The target is a SWIM-type domain-containing protein.

Target sequence: MQEKLKKAKKLVREGKVKIDLISRARIYFQVEGESEVHTVILDRERNRWSCDCAYFALKEKECSHILAAKIFLKKNLRK

Starting nanobody, numbered sequentially along the chain rather than by an antibody scheme: EVQLVESGGGVVQPGGSLRLSCVASRIDLSSLMVAWYRQTPGNQRDWLATININRRIFYADSVKGRFTVSRDNAKNTVYLQMNSLRPEDTALYYCRDLLNGYWGQGTLVTVSS

In silico complex, binder last:
């Protein structure tokens, strides 16, 4: 958990998180990981986050990519 | 209600090939992230591959080069092409809608002499 947070904060600070598209139902993020770029999706109607990475597919829990997208979004909403 | 149905499982000899299908009803597969998994009795489920909404595909190292995922939007179907099959590929294979969390029922693949 602590290592995951450190990774996520690093991704945000390094500009590795971008918003691709915002719609009424979904926000799409691209998150550059160590080897691959991953898609993170927020389902705004259900408040449900998902990611195409192996960790999320296997554990069904918040990966560092999702956490990075959450941090990024929170920072940008304050502006 | 959304349902995912796998098919194409069966018995095949080592070195053989099979193509599994995952058909969605009541939802457009092109708007989903779909993943393939397999499970053997008494073990945790293994992730195999994911195809996202923009057709980018990720594979587990254990199947890279042998398994290929594709999507046919006209048939609302995701495929898993399995080549060079080995006895250790024997398992119940599932597809899953990662975006909404729906599971299929599974299709059995047996690789034996």
């Amino acid at each position: 958990m602590q290592e995951k947070l450190k990774k996520a904060k690093k991704l945000v600070r390094e500009g590795k998180v971008k918003i691709d598209l915002i719609s009424r139902a979904r926000i799409y993020f691209q998150v550059e990981g160590e080897s691959e770029v991953h898609t993170v999706i927020l389902d705004r109607e259900r408040n449900r986050w998902s990611c195409d990475c192996a960790y999320f597919a296997l554990k069904e829990k918040e990966c560092s990519h999702i956490l990075a997208a959450k941090i990024f979004l929170k920072k940008n909403l304050r502006k | 209600e959304v349902q995912l149905v796998e098919s194409g499982g069966g018995v095949v000899q080592p070195g053989g090939s099979l193509r599994l299908s995952c058909v969605a009803s009541r939802i457009d597969l092109s708007s989903l992230m779909v993943a393939w998994y397999r499970q053997t009795p008494g073990n945790q489920r293994d992730w195999l591959a994911t195809i996202n909404i923009n057709r980018r595909i990720f594979y587990a190292d254990s199947v890279k080069g042998r398994f290929t995922v594709s999507r046919d939007n006209a048939k609302n179907t995701v495929y898993l092409q399995m080549n060079s099959l080995r006895p250790e590929d024997t398992a119940l294979y599932y597809c899953r809608d990662l975006l909404n969390g729906y599971w299929g029922q599974g299709t059995l693949v047996t690789v034996s002499s």

All structures and effects described here are computed predictions, and none rests on a binding measurement.

## Step 1: R56K

The R56K mutation is predicted to improve binding greatly over the starting design. In the binder's CDR2 loop, Arg56 lies against target Val37 and forms a hydrogen bond with its backbone. Lys56 keeps that bond and adds a salt bridge to Glu36, in a target loop, while binder Ile53 gains contact with target Ile41.

Both side chains are positive, so charge alone cannot explain the difference. The compact amino group of lysine probably fits between the acid and the backbone better than the broad guanidinium group of arginine. The Lys56 variant becomes the best design so far.

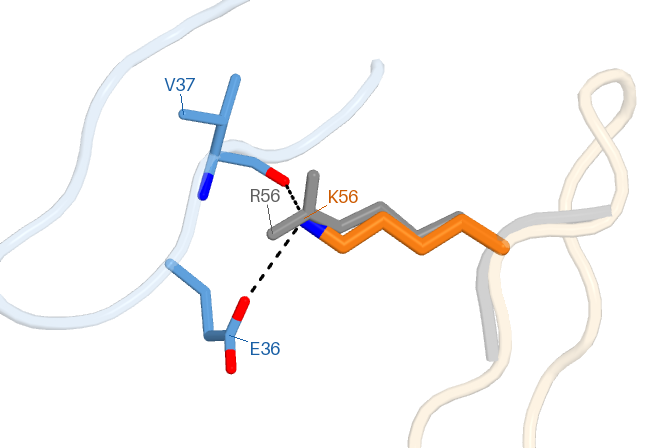
R56K beside target Glu36 and Val37, with the old side chain in gray, the new one in orange and target residues in blue. Throughout, dashed lines are the polar contacts of just the one model drawn; only those that persist from model to model count as bonds in the text.

## Step 2: N52K

With N52K, predicted affinity falls sharply. Asn52, also in the binder's CDR2, rests against target Asp52 and forms hydrogen bonds with both it and Thr39. A lysine might seem a natural partner for an aspartate, but the mutant yields no reliable model of the complex, so its contacts cannot be read. One possibility is that the site has room only for a short polar side chain. Asn52 stays.

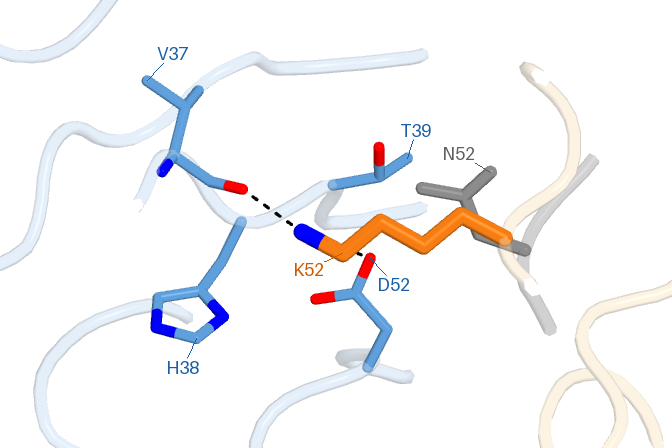
N52K with target Val37, His38, Thr39 and Asp52.

## Step 3: N52H

N52H is predicted to impair binding severely. Histidine can donate and accept hydrogen bonds, as asparagine does toward target Thr39 and Asp52, but its ring is bulkier and holds its polar atoms in different places. Again the binder cannot be placed on the target with any certainty. Polarity alone seems insufficient here, and the mutation is dropped.

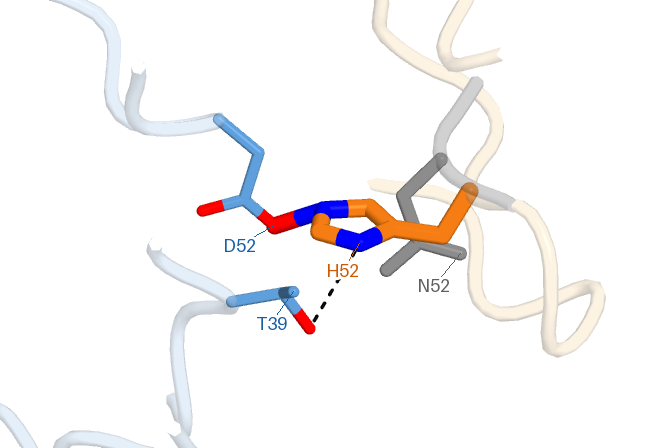
N52H with target Thr39 and Asp52.

## Step 4: F58L

Predicted affinity drops steeply with F58L. The ring of binder Phe58, in CDR2, lies against target Glu36, His38 and Asp52. Leu58 still reaches the two acidic residues but loses His38. Elsewhere, binder Asn52 no longer fits closely against target Asp52, and binder Ile53 loses target Ile41.

Leucine is hydrophobic but lacks a flat aromatic face, which suggests that the ring's fit against His38 matters and helps to seat the rest of the loop. Phe58 is retained.

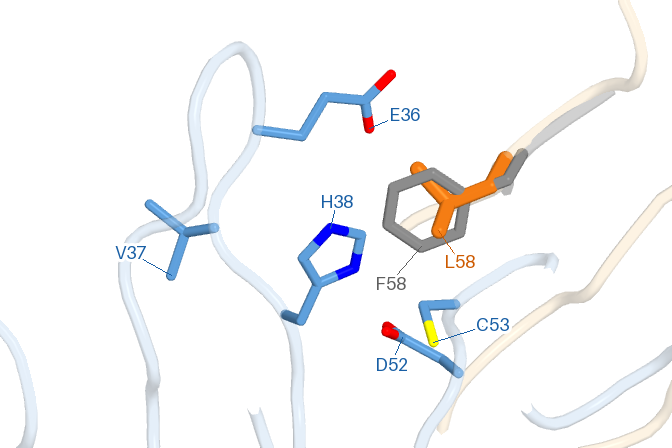
F58L with target Glu36, Val37, His38, Asp52 and Cys53.

## Step 5: F58S

F58S is predicted to be very harmful. Serine replaces the binder's ring with a small hydroxyl-bearing side chain, and no dependable bound arrangement emerges. It is presumably far too short to cover the surface formed by target Glu36, His38 and Asp52. The best design so far still carries R56K alone.

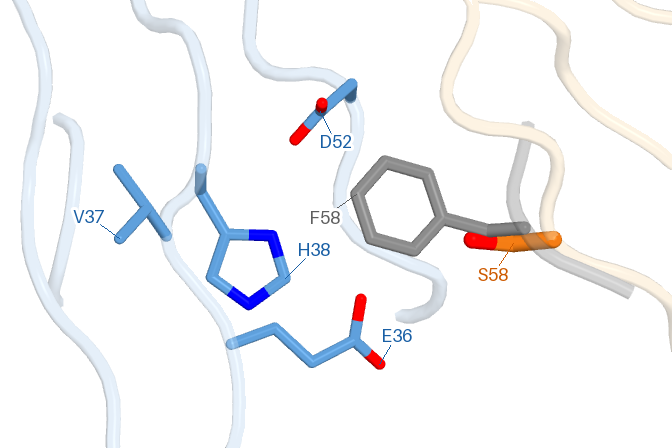
F58S with target Glu36, Val37, His38 and Asp52.

## Step 6: I53L

The I53L mutation is predicted to be harmless, though it brings no clear gain. Binder Ile53, in CDR2, touches Tyr28 and Ile41 on the target's strands, and Leu53 touches the same residues. The two side chains have the same size and differ only in branching, so this hydrophobic patch appears to accept either shape. With nothing gained, Ile53 stays.

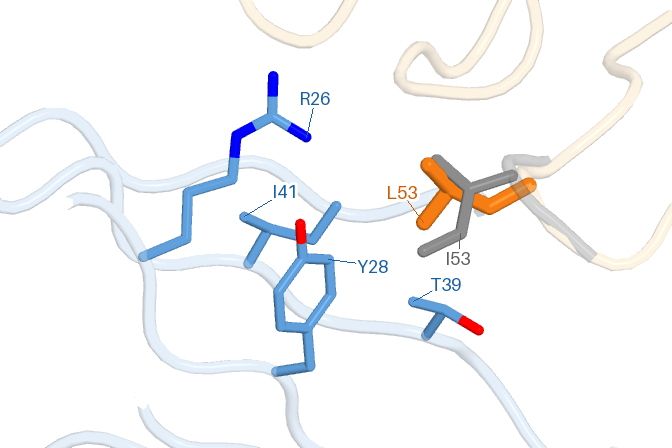
I53L with target Arg26, Tyr28, Thr39 and Ile41.

## Step 7: N100T

N100T is predicted to impair binding. Asn100, in the binder's CDR3, forms a hydrogen bond with Arg46 in a target loop. Thr100 loses that bond and only grazes target Arg46 and Arg48. The amide oxygen of asparagine is a good acceptor for arginine, and the hydroxyl of threonine, held closer to the backbone, probably cannot reach as far. Asn100 is kept.

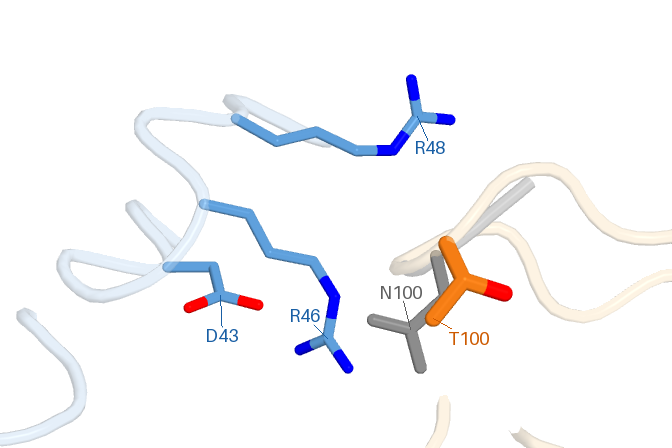
N100T with target Asp43, Arg46 and Arg48.

## Step 8: L99S

Predicted affinity is essentially unchanged by L99S. Binder Leu99, in CDR3, touches target Ile41 with its side chain and forms a hydrogen bond to Arg48 through its backbone. Ser99 keeps the bond and gives up the hydrophobic contact.

The surroundings also shift. The backbone of binder Ser31 switches its hydrogen bond from target Arg26 to Tyr28, binder Leu32 meets Arg26, and binder Ile53 loses Ile41. These changes may cancel, or the leucine side chain may contribute little to begin with. The mutation is not carried forward.

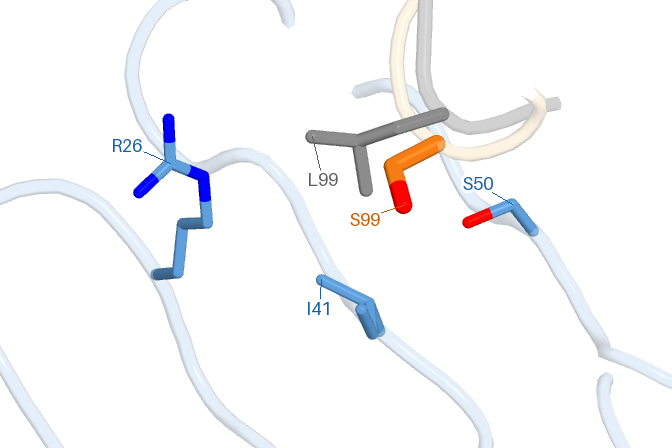
L99S with target Arg26, Ile41 and Ser50.

## Step 9: M33F

M33F is predicted to improve binding. Met33, in the binder's CDR1, lies across target Ile41, Ser50, Cys51 and Asp52. Phe33 keeps all of these contacts and extends to Thr39, while binder Asn52 loses its hydrogen bond to that same threonine.

A broad, rigid ring probably covers this strand surface more fully than flexible methionine does, by enough to outweigh the lost bond. The best design so far now carries M33F + R56K.

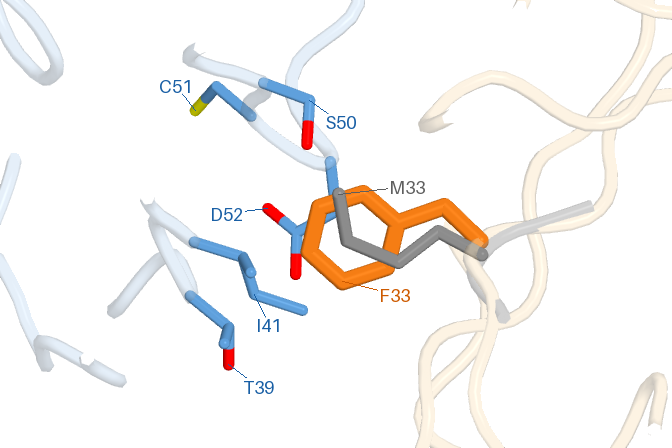
M33F with target Thr39, Ile41, Ser50, Cys51 and Asp52.

## Step 10: N52R

With N52R, predicted affinity falls far below that of the best design so far. Binder Asn52 lies against target Asp52 and forms a hydrogen bond with it. Arg52 stays against Asp52, makes salt bridges to it and to Glu36, and bonds to the backbone of Val37. Binder Ser31 also gains a hydrogen bond to target Arg26.

There are losses too: binder Lys56 gives up its own bond to the Val37 backbone, and binder Thr50 parts from target Asp52. Arginine seems to intrude on a site that Lys56 already serves. Lysine, histidine and arginine are all larger than asparagine, so crowding is a plausible common cause of their outcomes. New salt bridges need not help if they displace neighbors, and Asn52 remains.

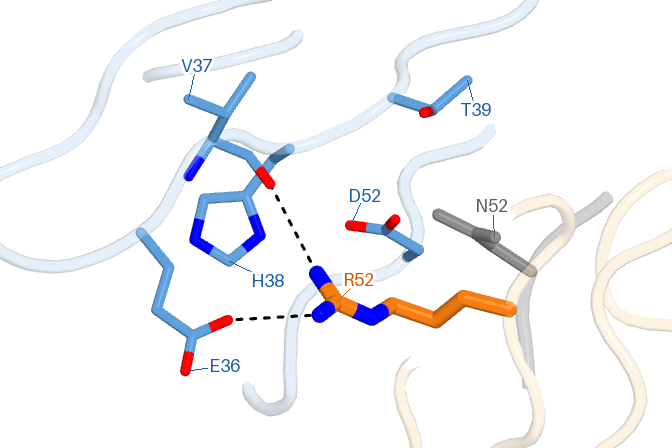
N52R with target Glu36, Val37, His38, Thr39 and Asp52.

## Step 11: K56Y

The K56Y mutation is predicted to be harmful. Binder Lys56 provides a salt bridge to target Glu36 and a hydrogen bond to the Val37 backbone, whereas Tyr56 makes no lasting contact with the target. Taken with the arginine comparison, this suggests that the site prefers a small positive group on a flexible chain. Lys56 is retained.

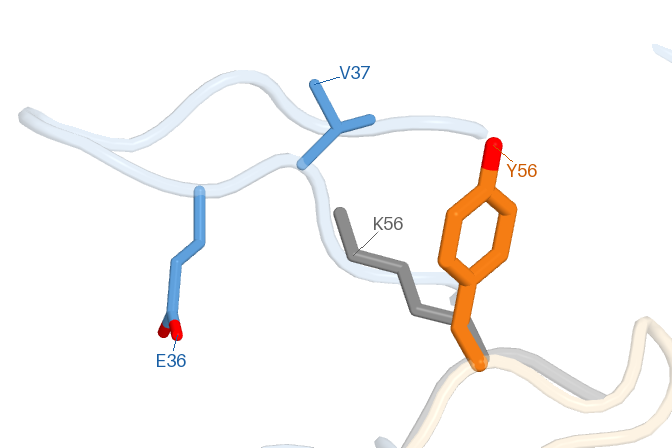
K56Y with target Glu36 and Val37.

## Step 12: F58I

F58I is predicted to impair binding greatly. Of the target residues touched by binder Phe58, Ile58 keeps only Asp52, losing Glu36 and His38. Farther away, binder Arg96 sits less closely against target Glu60. As with leucine, a branched aliphatic side chain appears unable to stand in for the flat ring, and the mutation is discarded.

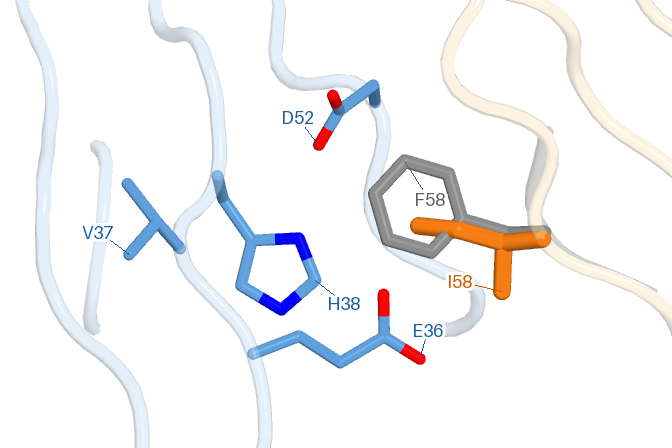
F58I with target Glu36, Val37, His38 and Asp52.

## Step 13: F58N

Predicted affinity falls heavily with F58N. An amide could in principle form hydrogen bonds with target Glu36, His38 or Asp52, but the mutant gives no trustworthy model of the complex. The result resembles that of serine and suggests that, although these target residues are polar, the binder needs to cover them with a broad surface. Phe58 stays.

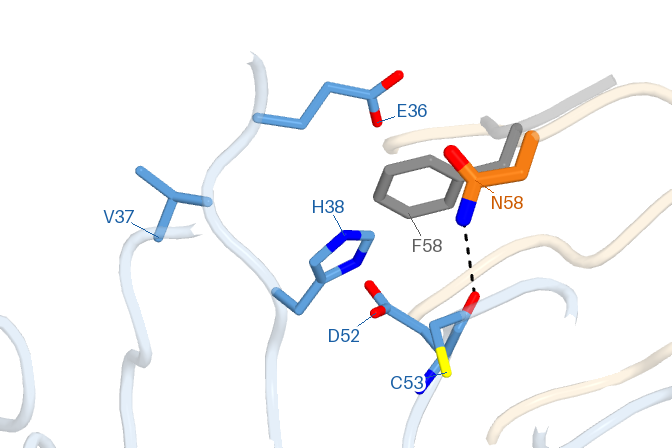
F58N with target Glu36, Val37, His38, Asp52 and Cys53.

## Step 14: Y102S

Y102S is predicted to leave binding about the same. Position 102 belongs to the binder's CDR3, but neither tyrosine nor serine holds a persistent contact with the target. Removing a large ring probably costs little because that ring lies outside the working interface. Tyr102 is left in place.

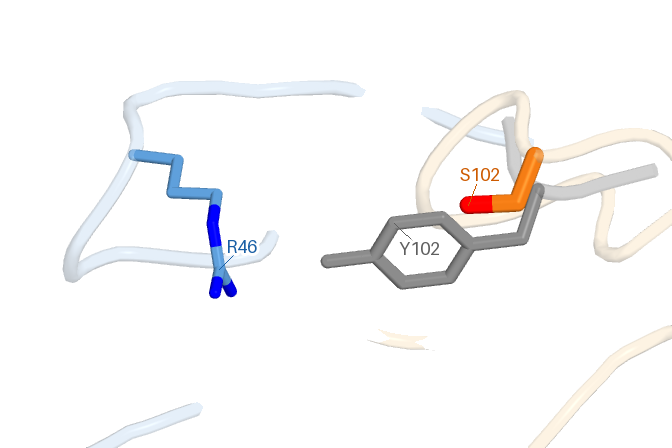
Y102S with target Arg46.

## Step 15: F58W

F58W is predicted to impair binding, though less severely than the other replacements of binder Phe58. Trp58 keeps contact with target His38 and Asp52 but loses Glu36. Elsewhere, binder Ser31 gains hydrogen bonds to target Arg26 and Tyr28, and binder Leu99 meets target Asp43, without making up the deficit.

The milder penalty supports the idea that an aromatic face against His38 is valuable. The larger indole may nevertheless shift the binder from its preferred seat, and Phe58 is kept.

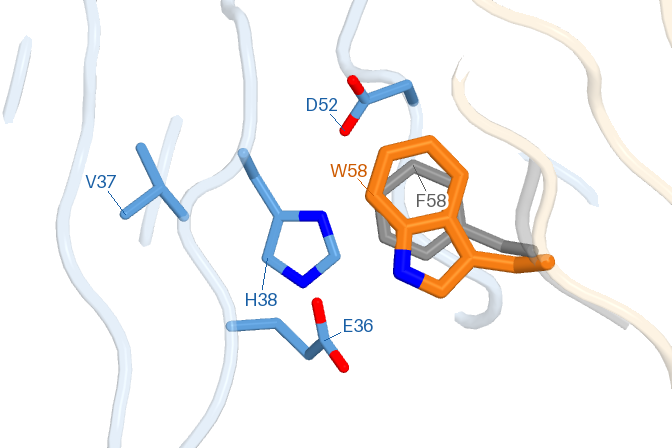
F58W with target Glu36, Val37, His38 and Asp52.

## Step 16: L99I

Predicted affinity rises with L99I. In the best design so far, binder Leu99 touches target Ile41 and Ser50 and bonds through its backbone to Arg48. Ile99 keeps only the backbone hydrogen bond, so the contacts do not explain the gain.

Serine was tolerated here, which also suggests that the leucine contacts are dispensable. Isoleucine branches close to the backbone and might steady the CDR3 loop, but that is conjecture. The mutation is kept.

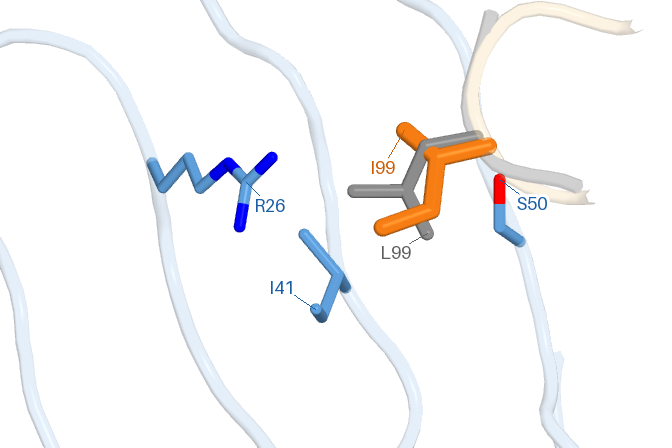
L99I with target Arg26, Ile41 and Ser50.

## The resulting design

The best design overall carries M33F + R56K + L99I. It is predicted to bind far better than the starting nanobody, and its interface is modeled with confidence.

Final sequence: EVQLVESGGGVVQPGGSLRLSCVASRIDLSSLFVAWYRQTPGNQRDWLATININRKIFYADSVKGRFTVSRDNAKNTVYLQMNSLRPEDTALYYCRDLINGYWGQGTLVTVSS

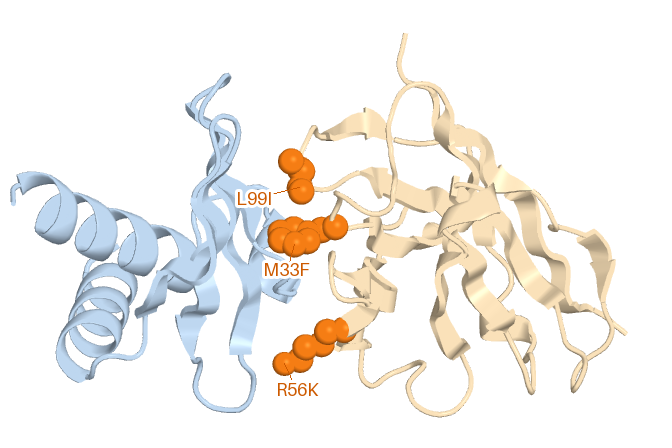
The whole final complex, with the target in pale blue, the binder in pale orange and the side chains changed by M33F + R56K + L99I as orange spheres.

## What this target wants from a binder

The predictions favor a close fit around target Asp52 and the stretch from Glu36 to Ile41. On the binder, this means phenylalanine at 58 against His38, a short asparagine at 52 bonded to Asp52, and lysine at 56 reaching Glu36 and the Val37 backbone. Phenylalanine is preferred to methionine at 33, where it spans the target's strands, and either isoleucine or leucine suits position 53 beside Tyr28 and Ile41.

In CDR3, the predictions favor asparagine at 100 for its hydrogen bond to target Arg46. They favor isoleucine at 99, although every residue tried there keeps the backbone bond to Arg48. Position 102 appears to matter little. The final model also has binder Tyr37, Trp47 and Leu98 against the target helix around Ala57, Arg96 paired with target Glu60, Ser31 bonded to target Arg26, and Thr50 against target Asp52. These binder positions were not varied, so their preferences are unknown.

The changes to avoid, according to the predictions, are larger or basic residues at binder position 52, arginine or tyrosine in place of Lys56, and threonine at 100. At position 58, aliphatic and small polar side chains are strongly disfavored, and even tryptophan falls short of phenylalanine.